The target was a winged helix-turn-helix domain-containing protein from Photobacterium angustum, possibly a single domain of it.

Target sequence: MLNNYRIKNVTFCSNRAVLSNGEQQQELNFTEAKLLEILLSKVNETVLKETLKEFAWQHTVVTDSSLTKSIAKLRKALVFFFRG

Starting nanobody (VHH), numbered sequentially along the chain: QVQLVESGGGSVQAGGSLRLSCAASGSTSSIRQYGWFRQAPGKEREGVAALTTSSGSTYYANSVKGRFTVSLDNAKNTVYLQMNSLKPEDTALYYCAANREEFPFNLEEYFYDYWGQGTQVTVSA

A model of the two together, with the target as the first chain:
């Protein structure tokens, strides 16, 4: 897994859980950061639901609703940086 | 509001071709990405192909690269999936999806807000 990922002009540092565009930064919580990390490492692949759950919540059993809620929070963070 | 309606599904022999269509209606000027997804019996839904409207860039799952082509007719607000060299493992219910935000996760269903009802594709050996 890479420690730094680039999405256009936005950088994600996975070990610091920080999104940055060079002017602004946002810290993600642990789950959001793990979700983003695995998604960025597999951009041209579908990451299966169970893989997302296992990676982001480690060994905790989680519901589909918890996954959906965490993805929604991640989407809001990403929109902030890509909308400008 | 965006509505999506798929068509073009059917039965075909292995090695054959089909073209799926997805007609978008409503606030279509706000759509930033389109995706095709599929769900085979007993499996999770997976991304197949995607297209961003800003650049026209296309994206494909490794399992369909070189066989499937996604395209967009902006004048008709219709996205197509040309499926060539079909295999039995391509048998699935195919969904059209759209989103108003452009995300780099084009093949992830959780990043798409608008969905069609699906059209069945069956590929016999």
């Amino acid at each position: 897994m890479l420690n730094n990922y680039r999405i256009k002009n936005v950088t994600f540092c996975s070990n610091r859980a920080v999104l940055s565009n060079g002017e602004q930064q946002q810290e993600l919580n642990f789950t959001e950061a793990k979700l983003l990390e695995i998604l960025l490492s597999k951009v041209n692949e579908t990451v299966l639901k169970e893989t997302l759950k296992e990676f982001a919540w480690q060994h905790t059993v989680v519901t589909d609703s918890s996954l959906t809620k965490s993805i929604a929070k991640l989407r809001k963070a990403l929109v902030f940086f890509f909308r400008g | 509001q965006v509505q999506l309606v798929e068509s073009g599904g059917g039965s075909v022999q292995a090695g054959g071709s089909l073209r799926l269509s997805c007609a978008a209606s409503g606030s279509t000027s706000s759509i930033r990405q389109y995706g095709w997804f599929r769900q085979a019996p007993g499996k999770e839904r997976e991304g197949v192909a995607a297209l961003t409207t800003s650049s026209g860039s296309t994206y494909y799952a490794n399992s369909v690269k070189g066989r499937f082509t996604v395209s967009l007719d902006n004048a008709k607000n219709t996205v197509y999936l040309q499926m060539n060299s079909l295999k039995p493992e391509d048998t699935a219910l195919y969904y059209c999806a759209a989103n108003r935000e452009e995300f780099p996760f084009n093949l992830e269903e959780y990043f798409y807000d608008y969905w069609g009802q699906g059209t069945q594709v069956t590929v016999s050996a």

All structures and binding effects described here were predicted by computation, not measured.

## Variant 1: Asn99→Ser

The starting nanobody served as the reference. Its Asn99, in CDR3, only grazed the target's Arg75. Asn99→Ser was likely a wash, and was not kept. Serine made no persistent contact with the target, so trading one small polar side chain for another apparently cost little.

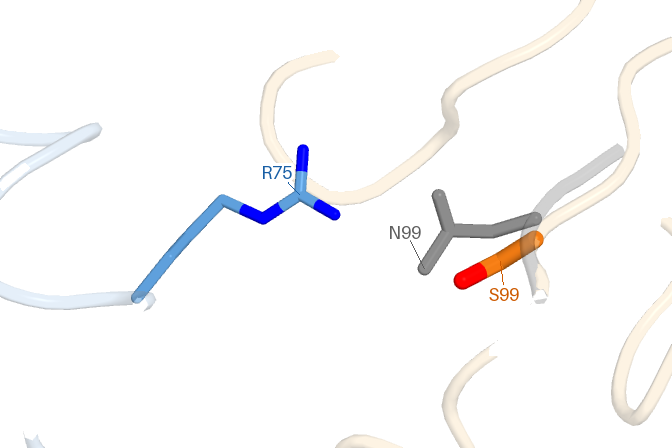
Asn99→Ser beside target Arg75, with the old side chain in gray, the new one in orange and the target in blue, as in the other close-ups. Dashes in these pictures mark polar contacts in a single prediction; a bond that most other predictions lack is treated as absent in the text.

## Variant 2: Phe103→Thr

Phe103, in the binder's CDR3, lay against target Arg75, Leu78 and Val79. With Phe103→Thr, the binder was predicted to fall far short of the reference, and the swap was dropped. No reliable binding arrangement emerged. A short, partly polar threonine probably could not cover the helical surface that the phenyl ring had shielded.

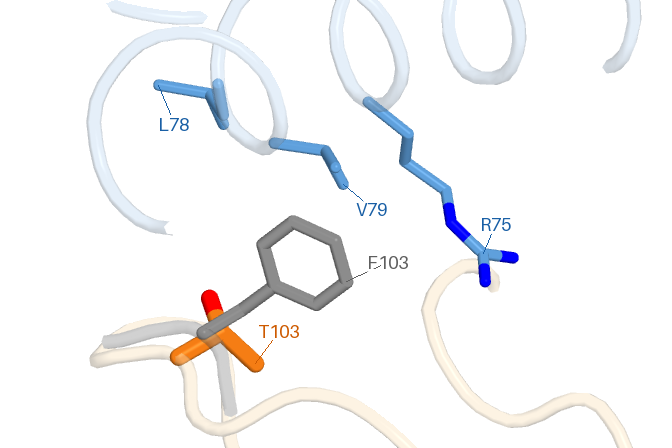
Phe103→Thr, overlaid on the earlier design's pose, with target Arg75, Leu78 and Val79.

## Variant 3: Phe105→Gln

Phe105 of CDR3 nestled among target Leu36, Leu39 and Leu40. The Phe105→Gln variant probably bound the target much worse, and was discarded. It could not be placed on the target with confidence. Leucine side chains offer an amide no hydrogen-bond partners, so burying glutamine among them was presumably costly.

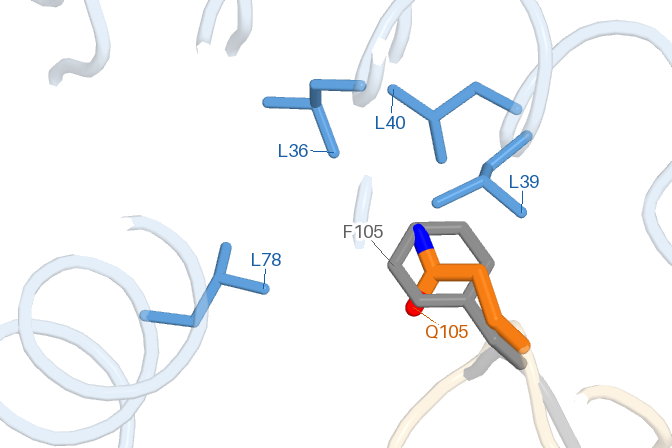
Phe105→Gln, overlaid on the earlier design's pose, with target Leu36, Leu39, Leu40 and Leu78.

## Variant 4: Tyr112→Phe

Tyr112 of CDR3 made only glancing contact with target Arg75. After Tyr112→Phe, predicted affinity improved, and this variant became the reference. The new ring was just as peripheral, but binder Glu101 gained a salt bridge to target Arg83, and binder Phe103 reached target Phe82. Removing the hydroxyl may have acted indirectly, by letting the loop settle differently.

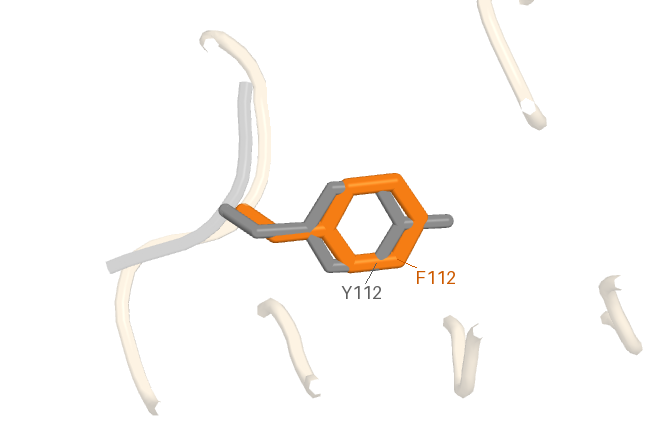
Tyr112→Phe, with no target residue near enough to be drawn.

## Variant 5: Phe103→Tyr

Binder Phe103 now contacted target Arg75, Leu78, Val79 and Phe82. Modelled binding under Phe103→Tyr was severely impaired, so phenylalanine stayed. The variant had no dependable pose, although it differed by only a hydroxyl. Together with the threonine result, this suggested a snug, nonpolar site with little tolerance for a polar group.

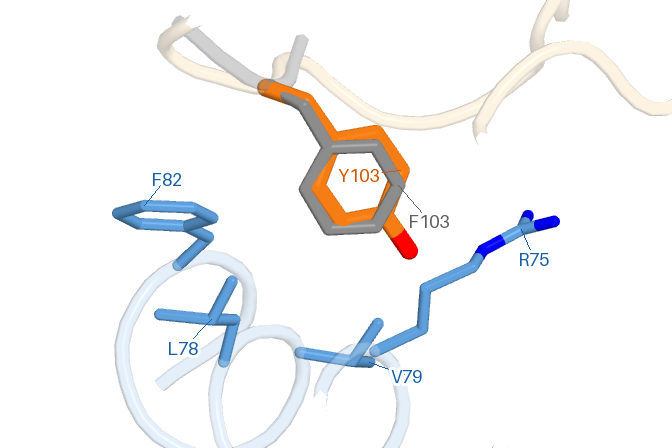
Phe103→Tyr, overlaid on the earlier design's pose, with target Arg75, Leu78, Val79 and Phe82.

## Variant 6: Ser55→Asp, Leu107→Tyr and Glu109→Arg

Binder Ser55 (CDR2) and Glu109 (CDR3) had no lasting target contacts. Leu107 (CDR3) touched target Asn44 and hydrogen-bonded through its backbone to Thr46. The combination was likely an improvement, and all three swaps entered the reference.

Tyr107 kept the backbone bond and spread across target Val43, Asn44 and Glu45. Asp55 stayed clear of the target, Arg109 sat near the like-charged target Lys49, and binder Glu108 lost contact with Thr46. Wider coverage of the target loop was a plausible cause, but no swap could be credited individually.

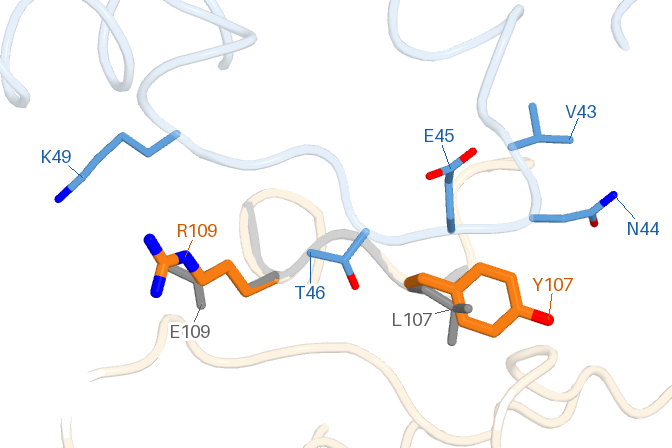
Leu107→Tyr and Glu109→Arg, with target Val43, Asn44, Glu45, Thr46 and Lys49.

## Variant 7: Tyr107→Phe

Binder Tyr107 covered the target loop from Val43 to Glu45, with its backbone bonded to Thr46. With Tyr107→Phe, the binder was expected to perform like the reference, which was left unchanged. Phenylalanine gave up Val43 but kept the rest, while binder Asn106 formed a backbone-to-backbone hydrogen bond with Val43. The hydroxyl therefore seemed dispensable here.

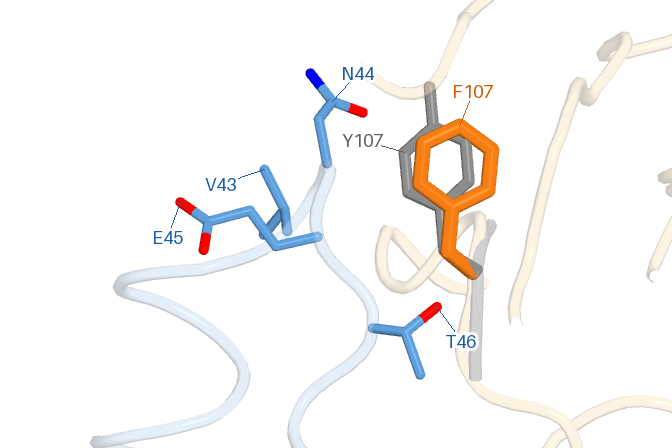
Tyr107→Phe, with target Val43, Asn44, Glu45 and Thr46.

## Variant 8: Phe111→Trp

Phe111 of CDR3 sat against target Leu39, Ile71 and Arg75. The Phe111→Trp variant probably bound far more weakly, and was rejected. Tryptophan kept Leu39 and Arg75 but exchanged Ile71 for Leu74 and Leu78. Binder Phe105 shifted off target Leu36 and Leu39, and binder Tyr107 lost its backbone bond to Thr46. The larger ring appeared to push its neighbors out of place.

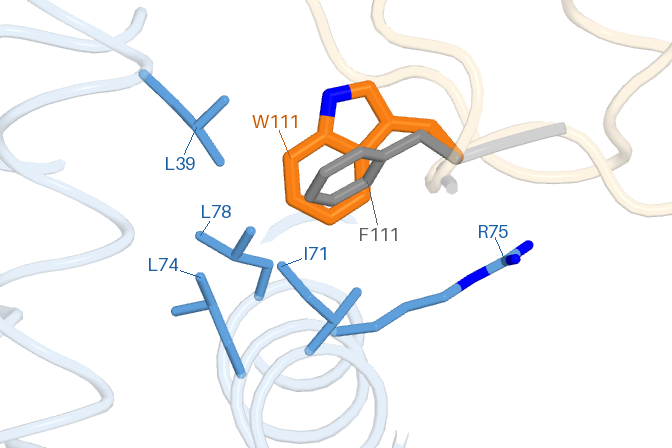
Phe111→Trp, with target Leu39, Ile71, Leu74, Arg75 and Leu78.

## Variant 9: Asp113→Gly

Asp113 of CDR3 formed a salt bridge with target Arg75. After Asp113→Gly, computed affinity worsened, and aspartate was retained. Glycine only brushed Arg75, while binder Tyr110 lost both its backbone hydrogen bond to that arginine and a contact with target Thr68. New contacts near the target's C-terminus did not compensate. The carboxylate may have held Arg75 in position for the rest of the loop.

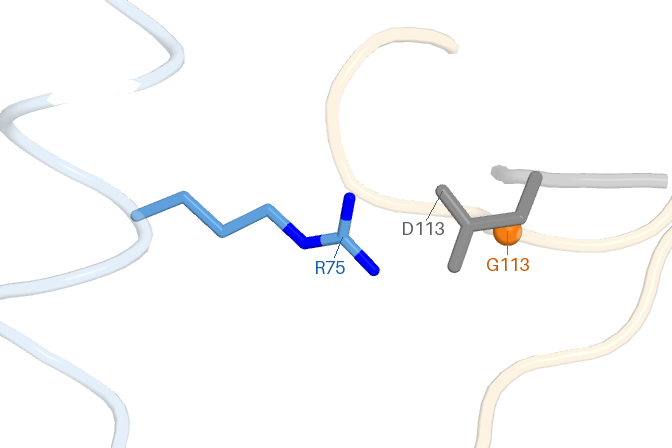
Asp113→Gly, with target Arg75.

## Variant 10: Tyr110→Ala

Tyr110 of CDR3 rested on target Leu52, Thr68 and Ile71, and its backbone bonded to Arg75. Predicted binding under Tyr110→Ala was greatly weakened, and the swap was set aside. Alanine retained only Ile71 and the backbone bond. Binder residues 107 and 108 also lost their hydrogen bonds to target Thr46 and Val47, suggesting that the large ring both filled a hydrophobic patch and braced the preceding residues.

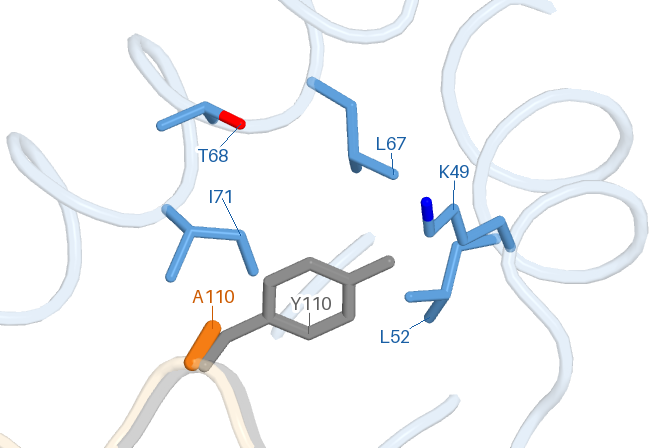
Tyr110→Ala, with target Lys49, Leu52, Leu67, Thr68 and Ile71.

## Variant 11: Asp113→Gln

This swap again replaced the binder aspartate that paired with target Arg75. Asp113→Gln was likely a setback, and was not adopted. Glutamine leaned against Arg75 without a salt bridge, and binder Tyr110 lost the same contacts as with glycine. Binder Glu101 paired with Arg75 instead, apparently an inadequate substitute. Both replacements pointed to a need for negative charge at position 113.

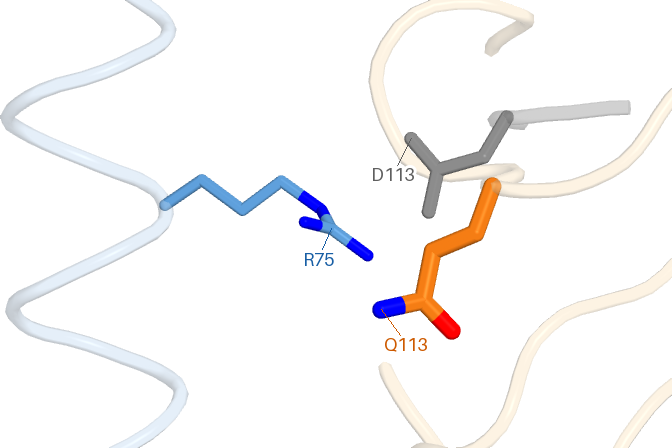
Asp113→Gln, with target Arg75.

## Variant 12: Asn99→Tyr

In the current reference, binder Asn99 hydrogen-bonded to target Arg75. With Asn99→Tyr, the binder was predicted to underperform the reference by a wide margin, so asparagine remained. Tyrosine also bonded to Arg75 and pressed against it, while binder Arg100 came near the like-charged target Arg83. The contacts did not fully explain so large a drop. Since serine had been tolerated, crowding by the ring was a possible cause.

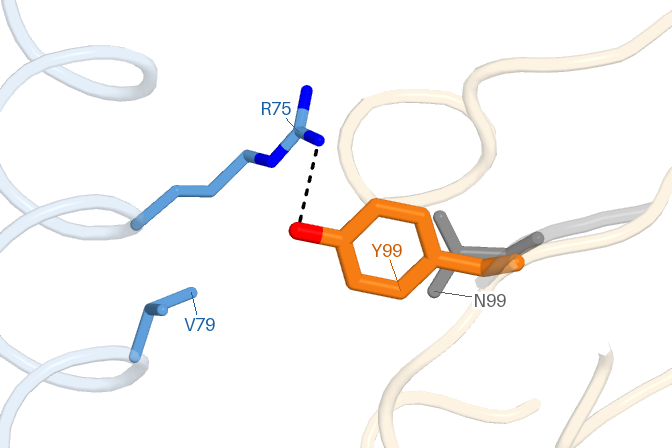
Asn99→Tyr, with target Arg75 and Val79.

## Variant 13: Glu101→Trp, Glu108→Trp and Tyr110→Leu

Within CDR3, Glu101 touched target Val79, and Tyr110 contacted Leu52, Thr68, Ile71 and Arg75. Glu108 lay against target Leu39 and Val47, hydrogen-bonding to the latter's backbone. This variant probably bound much worse, and none of its swaps was kept. No credible complex was obtained. Adding bulky tryptophans while removing the tyrosine ring may have spoiled the loop's fit, but the effects could not be separated.

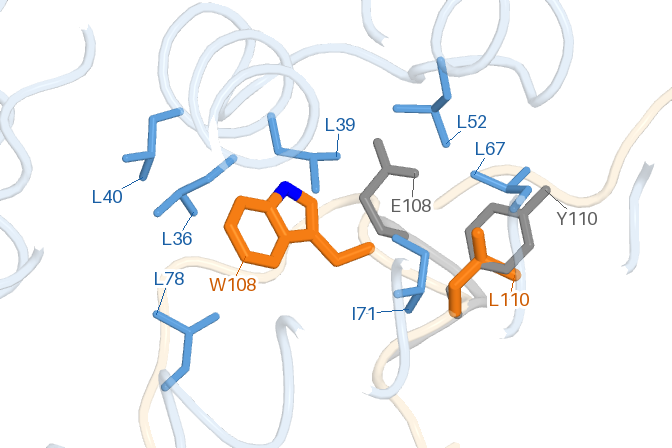
Tyr110→Leu and Glu108→Trp, with target Leu36, Leu39, Leu40, Leu52, Leu67, Ile71 and Leu78.

## Variant 14: Phe103→Met, Glu108→Pro and Phe111→Met

Binder Phe103 covered target Arg75, Leu78, Val79 and Phe82, Glu108 met Leu39 and Val47, and Phe111 met Leu39, Ile71 and Arg75. With these swaps, predicted affinity fell sharply, and the reference stood. The variant's position on the target was unresolved. Flexible methionines may have replaced flat rings poorly, and proline could have distorted the loop, though neither explanation was tested alone.

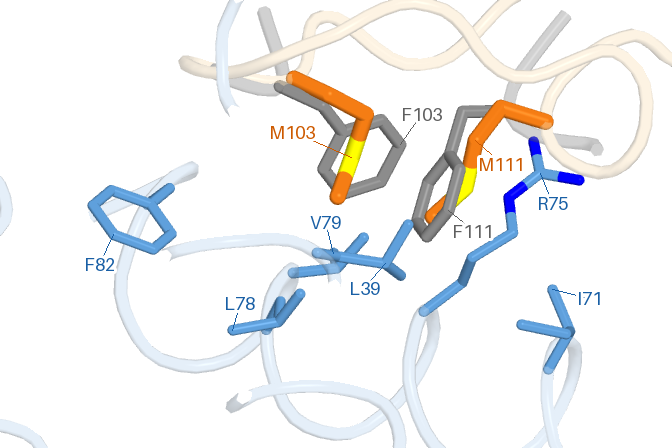
Phe111→Met and Phe103→Met, with target Leu39, Ile71, Arg75, Leu78, Val79 and Phe82.

## Variant 15: Tyr110→Phe

Binder Tyr110 lay against target Leu52, Thr68 and Ile71, with a backbone bond to Arg75. Modelled binding under Tyr110→Phe was impaired, and tyrosine was kept. Phenylalanine preserved these interactions except for the Thr68 contact. The penalty was milder than with alanine, suggesting that the ring did much of the work and the hydroxyl added useful reach or polarity.

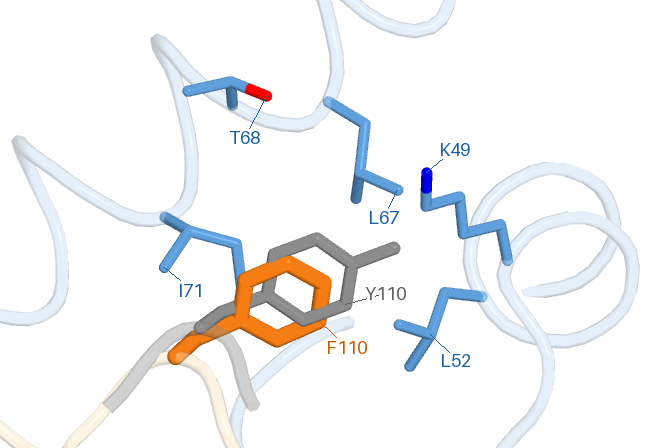
Tyr110→Phe, with target Lys49, Leu52, Leu67, Thr68 and Ile71.

## Variant 16: Pro104→Ala, Tyr107→Phe and Asp113→Gly

In CDR3, Pro104 touched target Ile7, Tyr107 engaged Val43 through Thr46, and Asp113 paired with Arg75. The combination was likely a major setback, and was not carried forward.

Ala104 only skimmed target Ile7, Leu40 and Val43. The salt bridge disappeared, as did the backbone bonds from binder residues 107 and 110. Separately, Tyr107→Phe had been neutral and Asp113→Gly less damaging than this. Losing proline's rigidity may thus have added to the cost, unless the other swaps were worse together than apart.

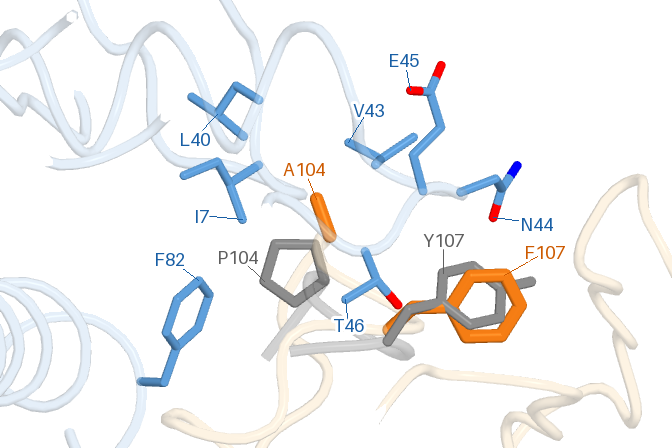
Tyr107→Phe and Pro104→Ala, with target Ile7, Leu40, Val43, Asn44, Glu45, Thr46 and Phe82.

## Variant 17: Arg109→Leu

Binder Arg109 sat close to target Lys49, another positive charge. With Arg109→Leu, the binder was expected to match the reference, so arginine stayed. Leucine made no sustained target contact, and binder Glu108 regained contact with Thr46. The charge repulsion seemed unimportant, perhaps because both side chains could turn toward solvent.

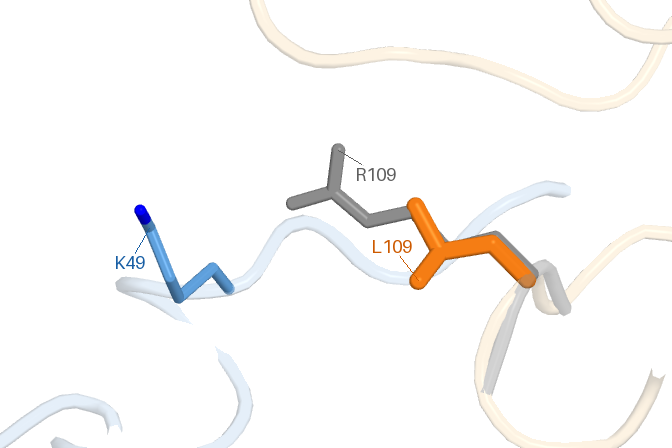
Arg109→Leu, with target Lys49.

## Variant 18: Glu108→Gln

Binder Glu108 lay against target Leu39 and Val47 and hydrogen-bonded to the Val47 backbone. The Glu108→Gln variant probably bound the target better, and became the reference. Glutamine kept those interactions, touched Thr46 and added a hydrogen bond to the backbone of target Glu45. Binder Tyr110 also reached target Leu67. An amide can donate to backbone carbonyls, unlike a carboxylate, and was presumably easier to bury beside Leu39.

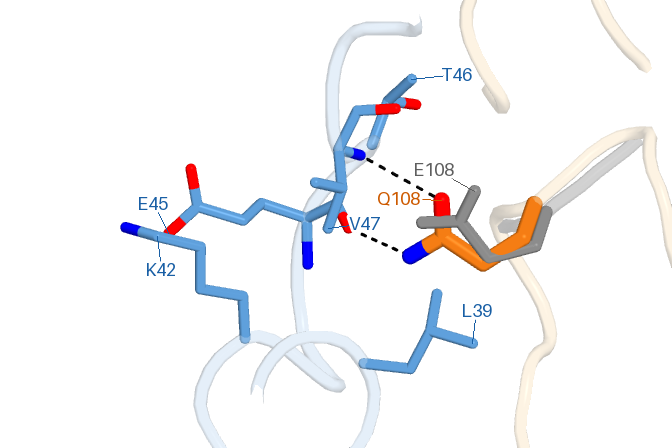
Glu108→Gln, with target Leu39, Lys42, Glu45, Thr46 and Val47.

## What the predictions favored

The best design carried Ser55→Asp, Leu107→Tyr, Glu108→Gln, Glu109→Arg and Tyr112→Phe. It was predicted to bind far better than the starting nanobody, with a confidently modelled interface.

Final sequence: QVQLVESGGGSVQAGGSLRLSCAASGSTSSIRQYGWFRQAPGKEREGVAALTTSDGSTYYANSVKGRFTVSLDNAKNTVYLQMNSLKPEDTALYYCAANREEFPFNYQRYFFDYWGQGTQVTVSA

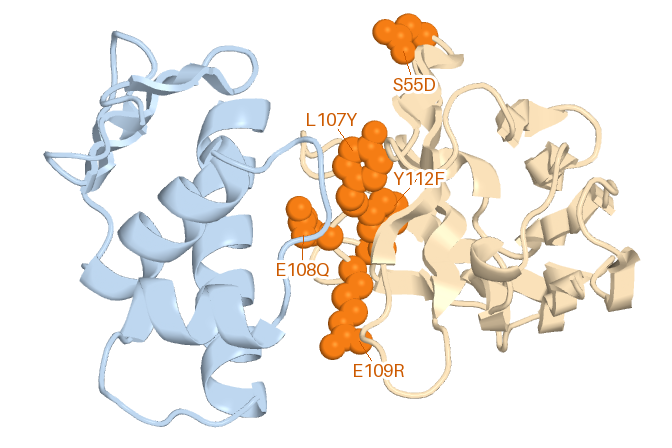
The final complex, with the target in pale blue, the binder in pale orange and side chains that differ from the start as orange spheres.

The predictions favored a CDR3 that laid closely fitted aromatic rings on the target's hydrophobic helices. Phenylalanine suited binder position 103 against Leu78, Val79 and Phe82, position 105 among Leu36, Leu39 and Leu40, and position 111 against Leu39, Ile71 and Arg75. Tyrosine was preferred at 110, beside Leu52, Leu67 and Ile71.

Around this core, target Arg75 appeared to need an acidic partner at binder position 113 and a small neighbor at 99. The target loop from Val43 to Val47 accommodated either tyrosine or phenylalanine at 107, and favored a neutral amide at 108. Away from the contacts, phenylalanine was preferred to tyrosine at 112, while 109 accepted arginine or leucine. Binder framework residues Glu44, Glu46 and Gly47 also contacted the target between Thr46 and Lys49, but were never varied.

The predictions argued against polar groups at binder positions 103 and 105, extra bulk at 99 and 111, trimming Tyr110 and neutralizing Asp113. Replacing Pro104 also looked risky, although that swap was never tested alone.